# A nanobody against a cyanobacterial DUF3539 protein

The target was a DUF3539 family protein from Cyanophyceae, possibly a single domain of it, and the binder was a 120-residue nanobody.

Target sequence: MSETYLNHPTFGLLSRVCLVDEHRSLFTTLYAQRLFFLIIQSPSGLQFDPITRSDAKMMVENRMRAVKRQGYFDEHDTLQIIYKRTFS

Starting design: QVQLQESGGGLVQPGGSLRLSCTASESIDDFVSTGWYRQISGKERELVARINTASGRTDYSDSVKGRFTITRDNTKNTVYLQMNSLKRGDTAVYYCNARILILYEPEDIWGQGTQVTVSS

Backbone model:
């Protein structure tokens, strides 16, 4: 999905952390307590799934491995800094 | 906002050497990458050398491999391009580049450019 920001009806503005795969993206809160959402795009619309910080960390790690295997070095470089800032 | 200052350009004879410096206004440890691009007159800006912040991986264009070396000094927030065995075809404006994160989105920041002229 191309959206960089989404509005959550309860938690306000969310910012995209990274893509997870073709249909799923990881988002986080800007102003509320640090929460993570998996945003799932389907033909029926967007689904906002709350996930733990631990699950979010694993999803970023998995994405980093996938893009490295695929030779997407620019995306991998970006994810390394995201990972450091978000989970360290 | 991040600012980049280049120095070290000038006039040099073929076979000569120059060292370019680029100092950032913020810590380069927080950038995605830093590097050098050049614009040869009448051509589009092209990558010369880049260093990834986290891994230290370097990328060089084929035209400069073995002649140019990118290095960094994180304590001085400075990136260097050592240019050896210069050729007339290296004449260009050289731009420092930093790729940074604004929230979670990568953005490119550019210096003003420094002229390198290789002429006998």
């Amino acid at each position: 999905m191309s959206e960089t920001y989404l509005n959550h009806p309860t938690f306000g503005l969310l910012s995209r952390v990274c893509l997870v795969d073709e249909h799923r993206s990881l988002f986080t809160t800007l102003y509320a307590q640090r929460l993570f959402f998996l945003i799932i795009q389907s033909p029926s619309g967007l689904q906002f799934d709350p996930i733990t910080r631990s699950d979010a960390k694993m999803m970023v790690e998995n994405r980093m491995r996938a893009v490295k295997r695929q030779g997407y070095f620019d995306e991998h470089d970006t994810l390394q800094i995201i990972y450091k800032r978000t989970f360290s | 906002q991040v600012q980049l200052q280049e120095s070290g350009g000038g006039l040099v004879q073929p076979g000569g050497s120059l060292r370019l410096s680029c100092t950032a206004s913020e810590s380069i440890d927080d950038f995605v990458s830093t590097g050098w691009y050049r614009q040869i007159s009448g051509k589009e800006r092209e990558l010369v050398a880049r260093i990834n912040t986290a891994s230290g991986r370097t990328d060089y264009s084929d035209s400069v491999k073995g002649r140019f070396t990118i290095t960094r000094d994180n304590t001085k927030n400075t990136v260097y391009l050592q240019m050896n065995s210069l050729k007339r075809g290296d004449t260009a404006v050289y731009y420092c580049n930093a790729r940074i994160l604004i929230l979670y989105e990568p953005e490119d920041i550019w210096g003003q450019g420094t002229q390198v002229t290789v002429s006998s």

Nothing was measured in the lab, so every structure and outcome here is a computed prediction. Residues are numbered sequentially along each chain, not by an antibody scheme, and every edit is to the binder.

The starting design lay along a helical stretch of the target, F73 to T86. In CDR1, V32 rested on target D77, T78 and I81. CDR2 faced the acidic end, where R50 formed a salt bridge with target D74 and both N52 and R57 engaged target D77. CDR3 spanned helix and strands: L101 and P106 lay on the helix, while L103, Y104 and E105 reached the region around target Y5 and R16. This design served as the first lead.

## The loops along the helix

The first candidate was T53->I/L101->V/P106->A. In CDR2, T53 had touched target I81. In CDR3, L101 had covered target I81, I82 and R85, and P106 had rested on target T78. The variant looked like neither a better nor a worse binder in prediction and was set aside. I53 found no steady partner and A106 only grazed target T78, but V101 kept target I81 and I82, added T78 and formed a backbone hydrogen bond with R85. Gains and losses may have cancelled.

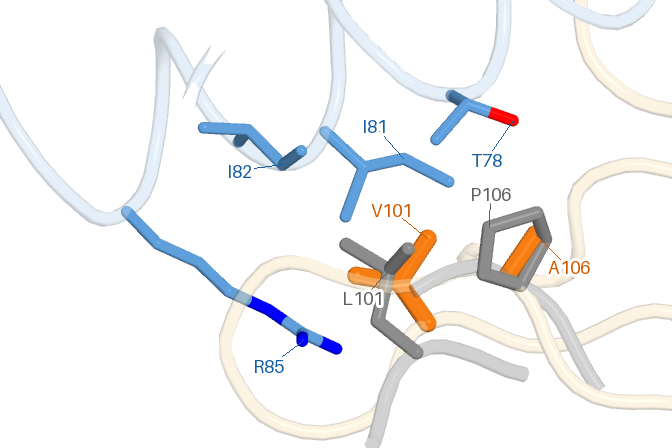
L101->V and P106->A beside target T78, I81, I82 and R85, with old side chains in gray, new ones in orange and target residues in blue. Only one of the repeated predictions is pictured each time, with dashes for its possible hydrogen bonds; some don't hold up in repeat predictions, and the text doesn't count them.

Next came D30->I/R57->L. D30 in CDR1 had brushed target I81 and R85, while R57 had leaned on target F73 and paired with D77. Computationally, this binder bound very unfavorably compared with the current lead. It could not be placed reliably on the target. Both edits removed a charge near an opposite one, a plausible cause, though neither was tested alone.

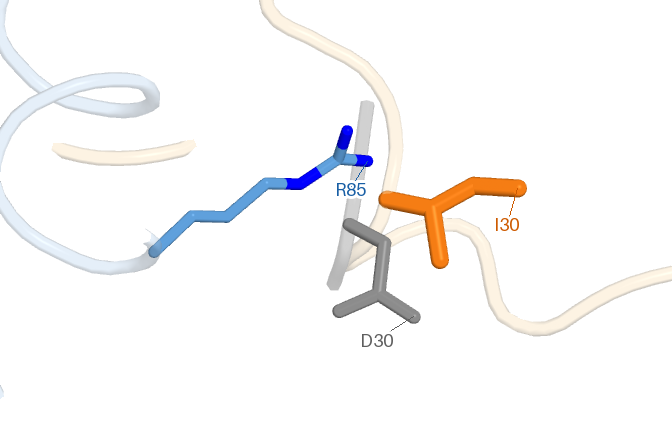
D30->I near target R85, with the variant laid onto the earlier design's pose.

I102->V shortened a CDR3 residue that had no lasting target contact. Against the current lead, predicted binding was equivalent, and the edit was not kept. V102 also stayed clear of the target, so the lost carbon probably had little to do at the interface.

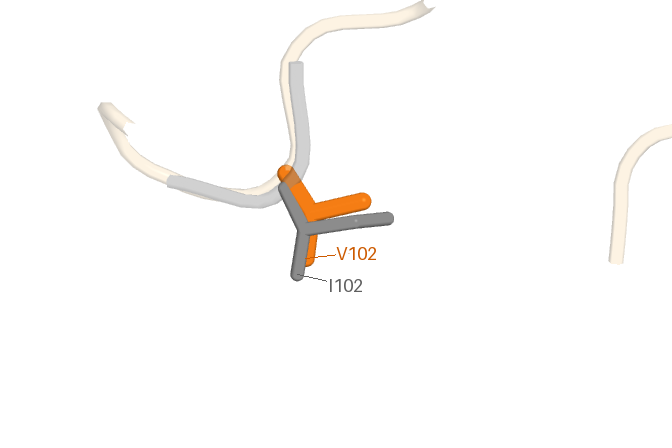
I102->V, with no target residue close enough to be drawn.

A54->P replaced a CDR2 alanine that sat against target Q80. Judged against the current lead, the variant's modelled hold was looser. P54 touched target Q80 and I81, but the neighbouring T53 lost I81. Proline restricts the backbone and removes an amide hydrogen, which may have disturbed the loop's fit.

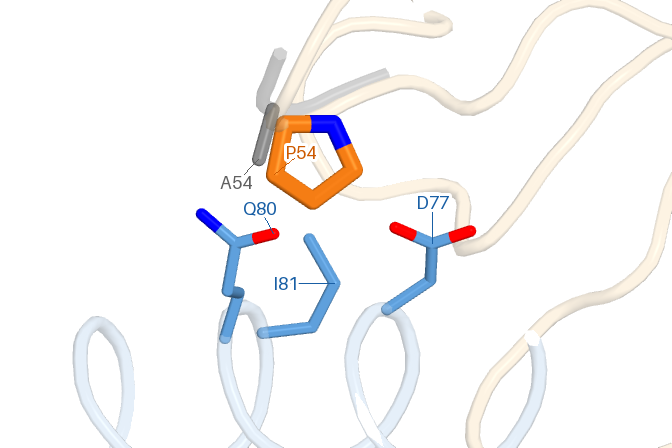
A54->P beside target D77, Q80 and I81.

## CDR3 and the flanking loops

R99->K/L103->H changed two CDR3 residues: R99 had no steady partner, and L103 had lain against target Y5. The pair was predicted to make the nanobody bind better, and it became the current lead. K99 remained unengaged, while H103 kept target Y5, reached L30 and made a backbone hydrogen bond with R85. Binder S55 and Y104 gained hydrogen bonds to target D77 and T86 respectively, although R50 lost its salt bridge and N52 its hydrogen bond. The contacts pointed to histidine, whose polar ring could suit this partly aromatic patch, but it was not tested alone.

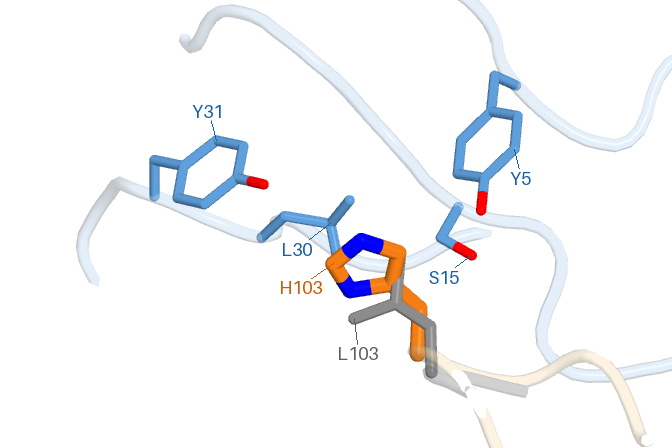
L103->H among target Y5, S15, L30 and Y31.

In D29->N/L101->I, the CDR1 aspartate had shared a backbone hydrogen bond with target K84, and the leucine had covered target I81, I82 and R85. Predicted binding suffered. N29 only skimmed target I81 and K84. I101 kept the leucine's partners and formed a backbone bond with target R85, while that of H103 moved to target S15. Losing a negative charge near a lysine may have mattered, as may the different branching of isoleucine.

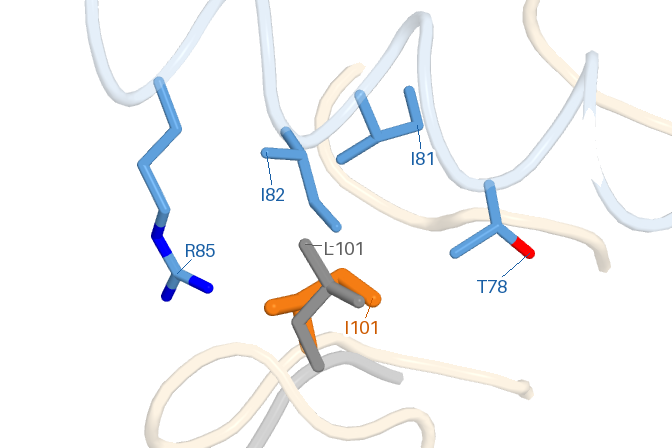
L101->I beside target T78, I81, I82 and R85.

A54->Y/L101->I/Y104->W followed. A54 had touched target Q80, L101 had lain on the same helical patch, and Y104 had nestled against target V17, T28 and I82, hydrogen bonding to R34 and T86. This looked like a far worse binder in prediction. Y54 reached target D77, Q80 and I81, and I101 traded target I82 for T78. W104 bonded to target S15 but lost V17 and both of the tyrosine's hydrogen bonds, while binder R57 lost its salt bridge. Two bulkier side chains may have unsettled the fit, but the blame could not be divided.

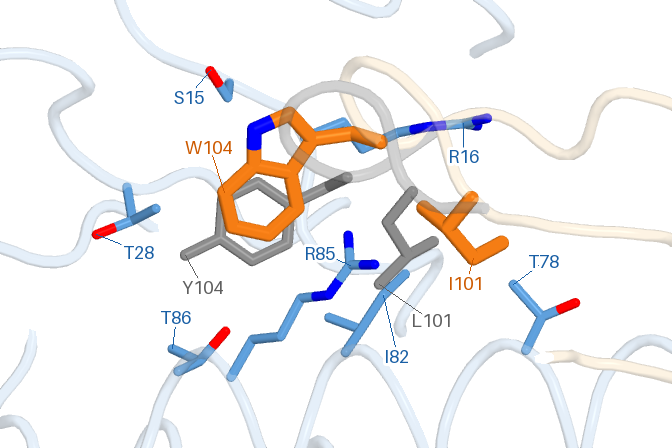
Y104->W and L101->I with target S15, R16, T28, T78, I82, R85 and T86.

## The acidic end of the helix

N52->R changed a CDR2 residue that now simply rested on target D77. Computationally, the variant bound favorably compared with the current lead and replaced it. R52 formed salt bridges with target D74 and D77, which lie about a helical turn apart, within reach of one long, positive side chain. That pairing apparently outweighed the loss of the bonds from binder S55 and R57 to target D77 and from Y104 to target T86.

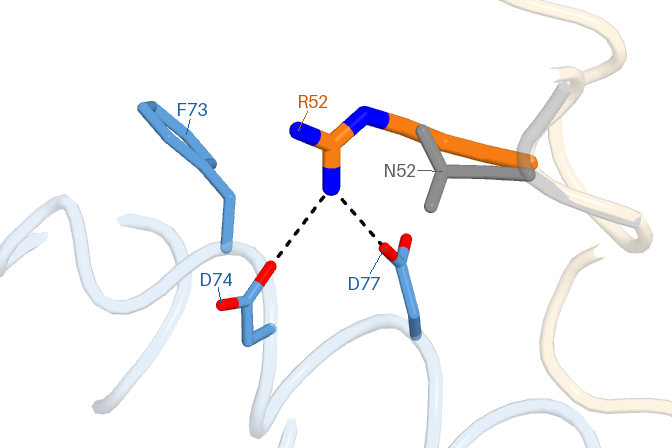
N52->R facing target F73, D74 and D77.

K99->R restored the original arginine in place of a lysine with no steady contact. Set beside the current lead, it was computed to be equivalent and was not adopted. R99 did form a salt bridge with target D74, but perhaps added little because binder R52 already engaged that charge.

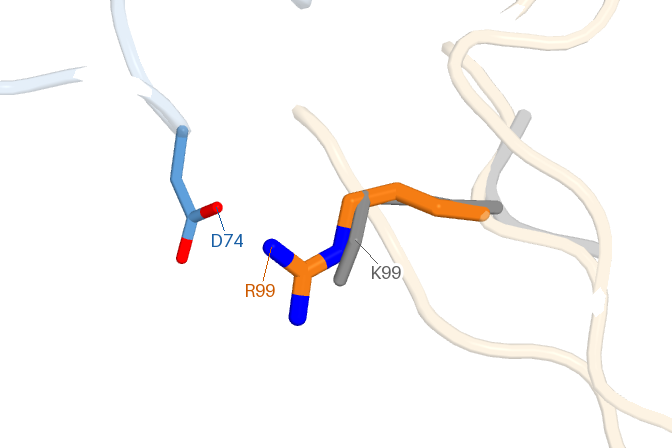
K99->R near target D74.

## Between the strands and the helix

K99->R/L101->V/E105->Q combined three CDR3 edits. K99 had been free, L101 had covered target I81, I82 and R85, and E105 had touched target T4 and formed a salt bridge with R16. The modelled hold was firmer, and this candidate became the current lead.

R99 merely grazed target D74, while V101 sat on target I81 and I82 with a backbone bond to R85. Q105 kept target T4 and hydrogen bonded to S15 and the backbone of R16. Binder H103 left target Y5 and bonded to S15 and Y31, and Y104 gained target L30. Since K99->R alone had changed little, the benefit probably came from valine, glutamine or both. Glutamine can donate as well as accept hydrogen bonds, which may suit an exposed strand.

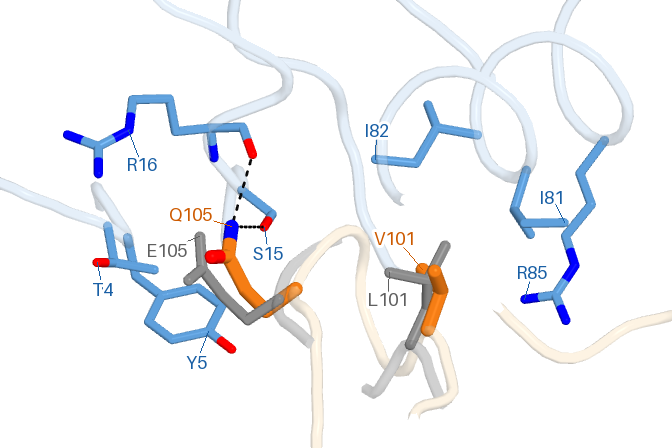
L101->V and E105->Q with target T4, Y5, S15, R16, I81, I82 and R85.

Y104->L removed a ring that had lain among target S15, V17, T28, L30 and I82 and hydrogen bonded to R34. The edit was predicted to make the nanobody bind worse. L104 retained only target S15 and I82, and binder H103 lost its bond to target Y31. Leucine was probably too small, and not flat enough, to fill this pocket.

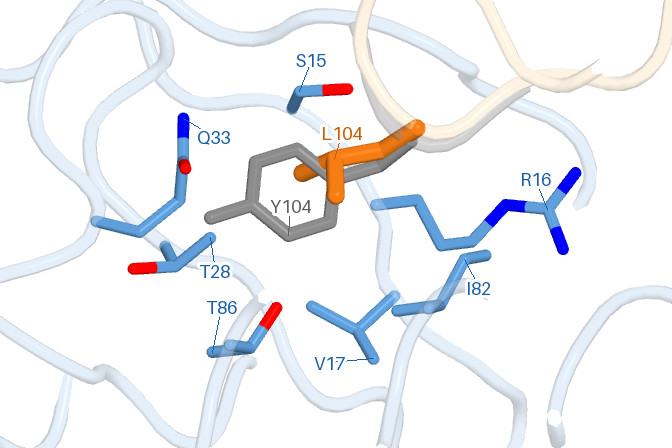
Y104->L among target S15, R16, V17, T28, Q33, I82 and T86.

D30->F/V101->K altered both residues that shared backbone bonds with target R85. D30 had also formed a salt bridge with target K84, and V101 had rested on target I81 and I82. Predicted binding suffered severely, and no dependable arrangement of the complex emerged. Either edit could have been responsible: one took an acid away from basic residues, and the other put a positive charge on a hydrophobic patch beside them.

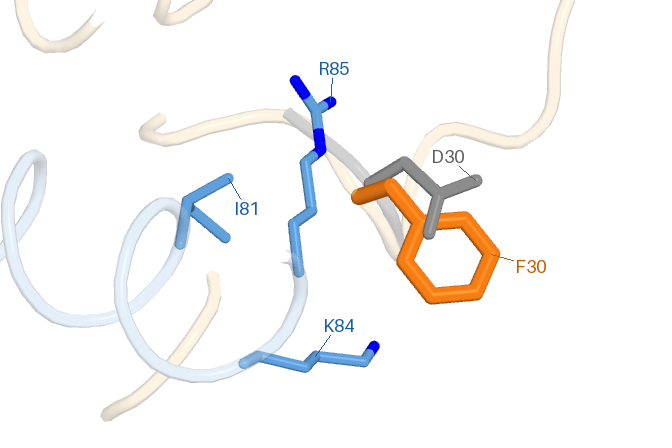
D30->F near target I81, K84 and R85, with the variant laid onto the earlier design's pose.

In T53->I/A54->S/Y104->F, T53 had by now lost steady contact, A54 had touched target Q80, and Y104 had filled its pocket. The variant looked no better or worse a binder in prediction, so the current lead stayed. I53 remained free, and S54 hydrogen bonded to target D77 and Q80. F104 kept the tyrosine's neighbours, lying against target R34 without the hydrogen bond. This suggested that the ring mattered more than its hydroxyl.

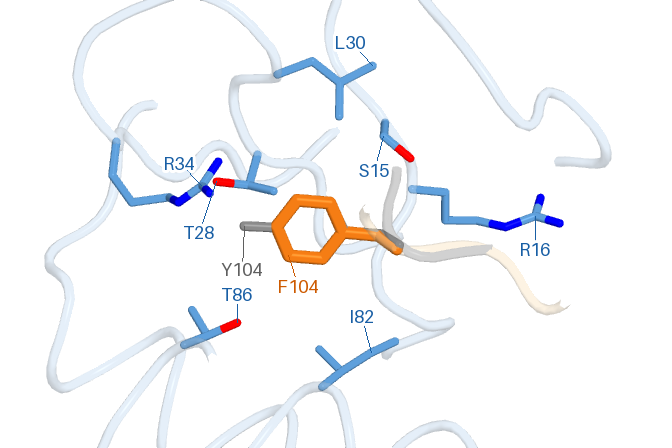
Y104->F among target S15, R16, T28, L30, R34, I82 and T86.

Q105->Y replaced the glutamine that touched target T4 and bonded to S15 and the R16 backbone. Computationally, this binder bound much less favorably than the current lead. Y105 lay against target T4 and Y5 and bonded to the backbone of T4 and R16, but lost S15. Binder H103 lost its bonds to target S15 and Y31, and D30 its bond to target R85. The large ring seemed to win its own contacts at the expense of the surrounding network.

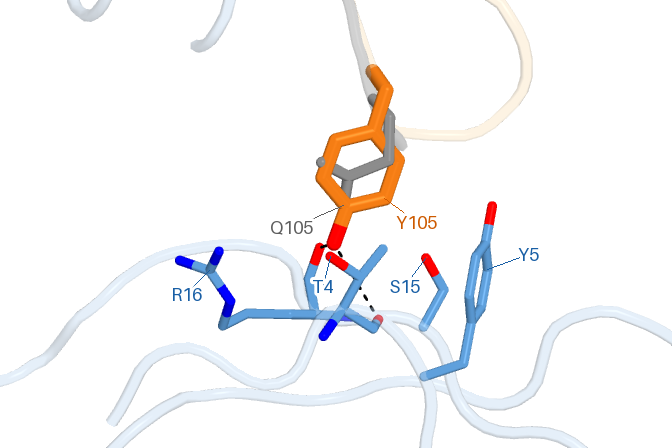
Q105->Y beside target T4, Y5, S15 and R16.

## The rim and the pocket

R57->S/P106->A trimmed an arginine that now only brushed target F73 and a proline that rested on target T78. Against the current lead, computed binding was equivalent, and neither edit was kept. S57 had no steady contact, and A106 still reached target T78. Binder R99 took over the salt bridge to target D74 from R52. Neither original side chain seemed essential in this setting.

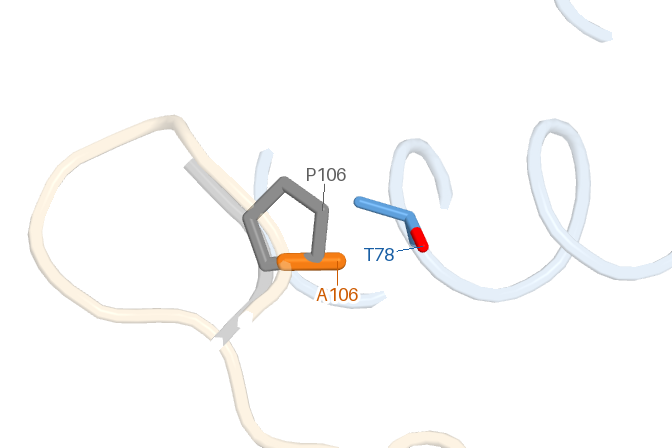
P106->A beside target T78.

F31->I/Y104->W changed a CDR1 residue that skimmed target I81, along with the pocket tyrosine. Judged against the current lead, the predicted hold was looser. I31 likewise only skimmed target I81. W104 touched target T28, L30, R34 and I82 and bonded to T86, but lost S15 and V17. Both tryptophan candidates had lost target V17, hinting that the larger ring fitted poorly, though it was never tried alone.

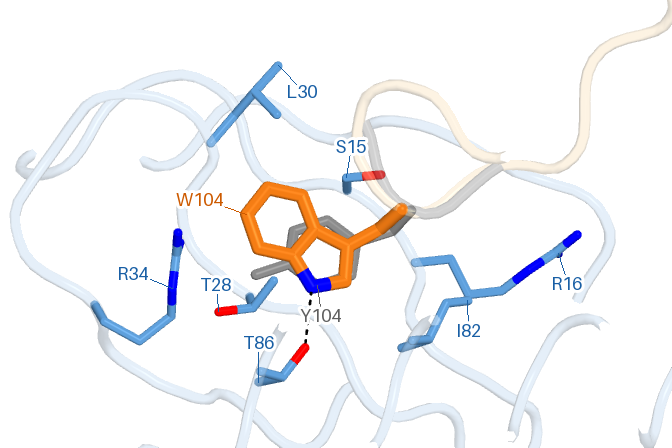
Y104->W among target S15, R16, T28, L30, R34, I82 and T86.

D30->E/V32->I/R57->K made three conservative edits. D30 had engaged target K84 and R85, V32 had lain on target D77, T78 and I81, and R57 had grazed target F73. The nanobody was predicted to bind no differently, and the current lead stood. E30 formed salt bridges with both target K84 and R85, but I32 lost target I81, K57 was unengaged, and R52 lost target D74. Preserving each residue's charge or hydrophobicity appeared to be enough.

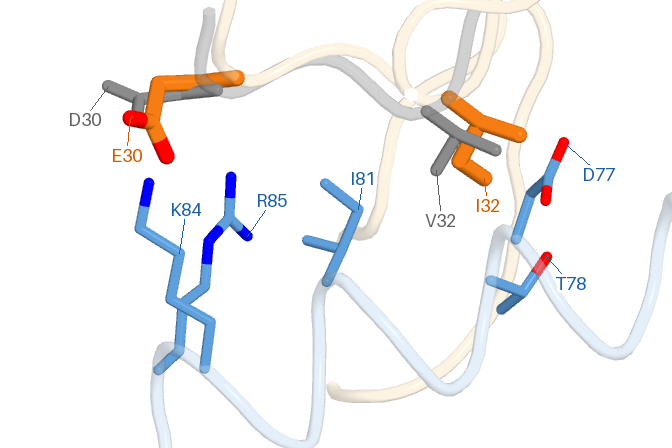
D30->E and V32->I with target D77, T78, I81, K84 and R85.

R99->K/Y104->F replaced the arginine at the edge of target D74 and the tyrosine that bonded to target R34. Predicted binding was essentially unaffected, and the edits were not carried forward. K99 was just as marginal as the arginine, and F104 again occupied the whole pocket, supporting the idea that the hydroxyl was dispensable.

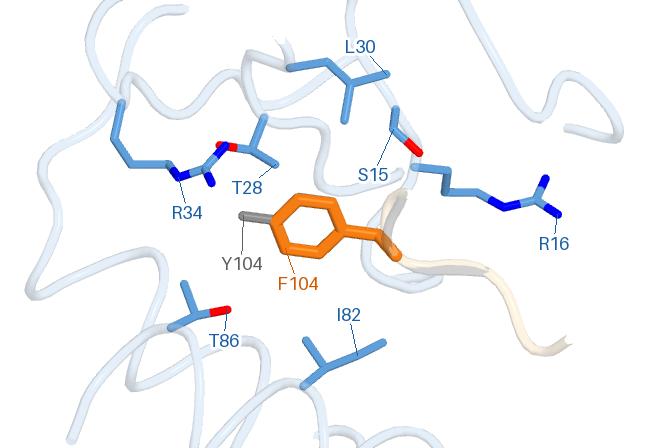
Y104->F in the pocket formed by target S15, R16, T28, L30, R34, I82 and T86.

## The complex

The best design carried N52->R/L101->V/L103->H/E105->Q, with position 99 back at its original arginine. It was predicted to bind far better than the starting design, and its interface was modelled with confidence.

Final design: QVQLQESGGGLVQPGGSLRLSCTASESIDDFVSTGWYRQISGKERELVARIRTASGRTDYSDSVKGRFTITRDNTKNTVYLQMNSLKRGDTAVYYCNARIVIHYQPEDIWGQGTQVTVSS

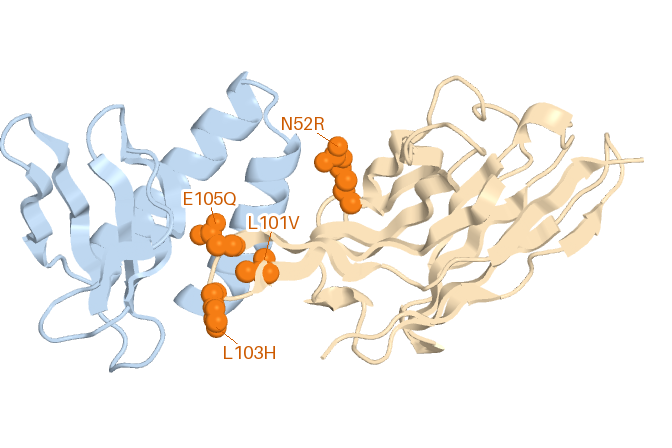
The whole final complex, with the target in pale blue, the binder in pale orange and side chains that differ from the start as orange spheres.

## What the target wants

The predictions favored a binder that matched the changing chemistry of the helix. That meant arginine at binder position 52 for target D74 and D77, compact hydrophobic residues at 32 and 101 over target I81 and its neighbours, and aspartate or glutamate at 30 for target K84 and R85. Alanine or serine suited position 54, beside target Q80.

On the strand side, they favored tyrosine or phenylalanine at binder position 104, in the pocket lined by target V17, T28, L30 and I82. Histidine at 103 and glutamine at 105 supplied hydrogen bonds around target S15, R16 and Y31, although both arrived alongside other edits. Binder positions 53, 99, 102 and 106 tolerated the modest changes tried, as did 57 once R52 was present.

The clearest things to avoid, each predicted to weaken binding on its own, were proline at 54, leucine at 104 and tyrosine at 105. Hydrophobic residues at 30, isoleucine or lysine at 101, tryptophan at 104 and tyrosine at 54 appeared only in combinations that fared worse, so the predictions argued against them less directly.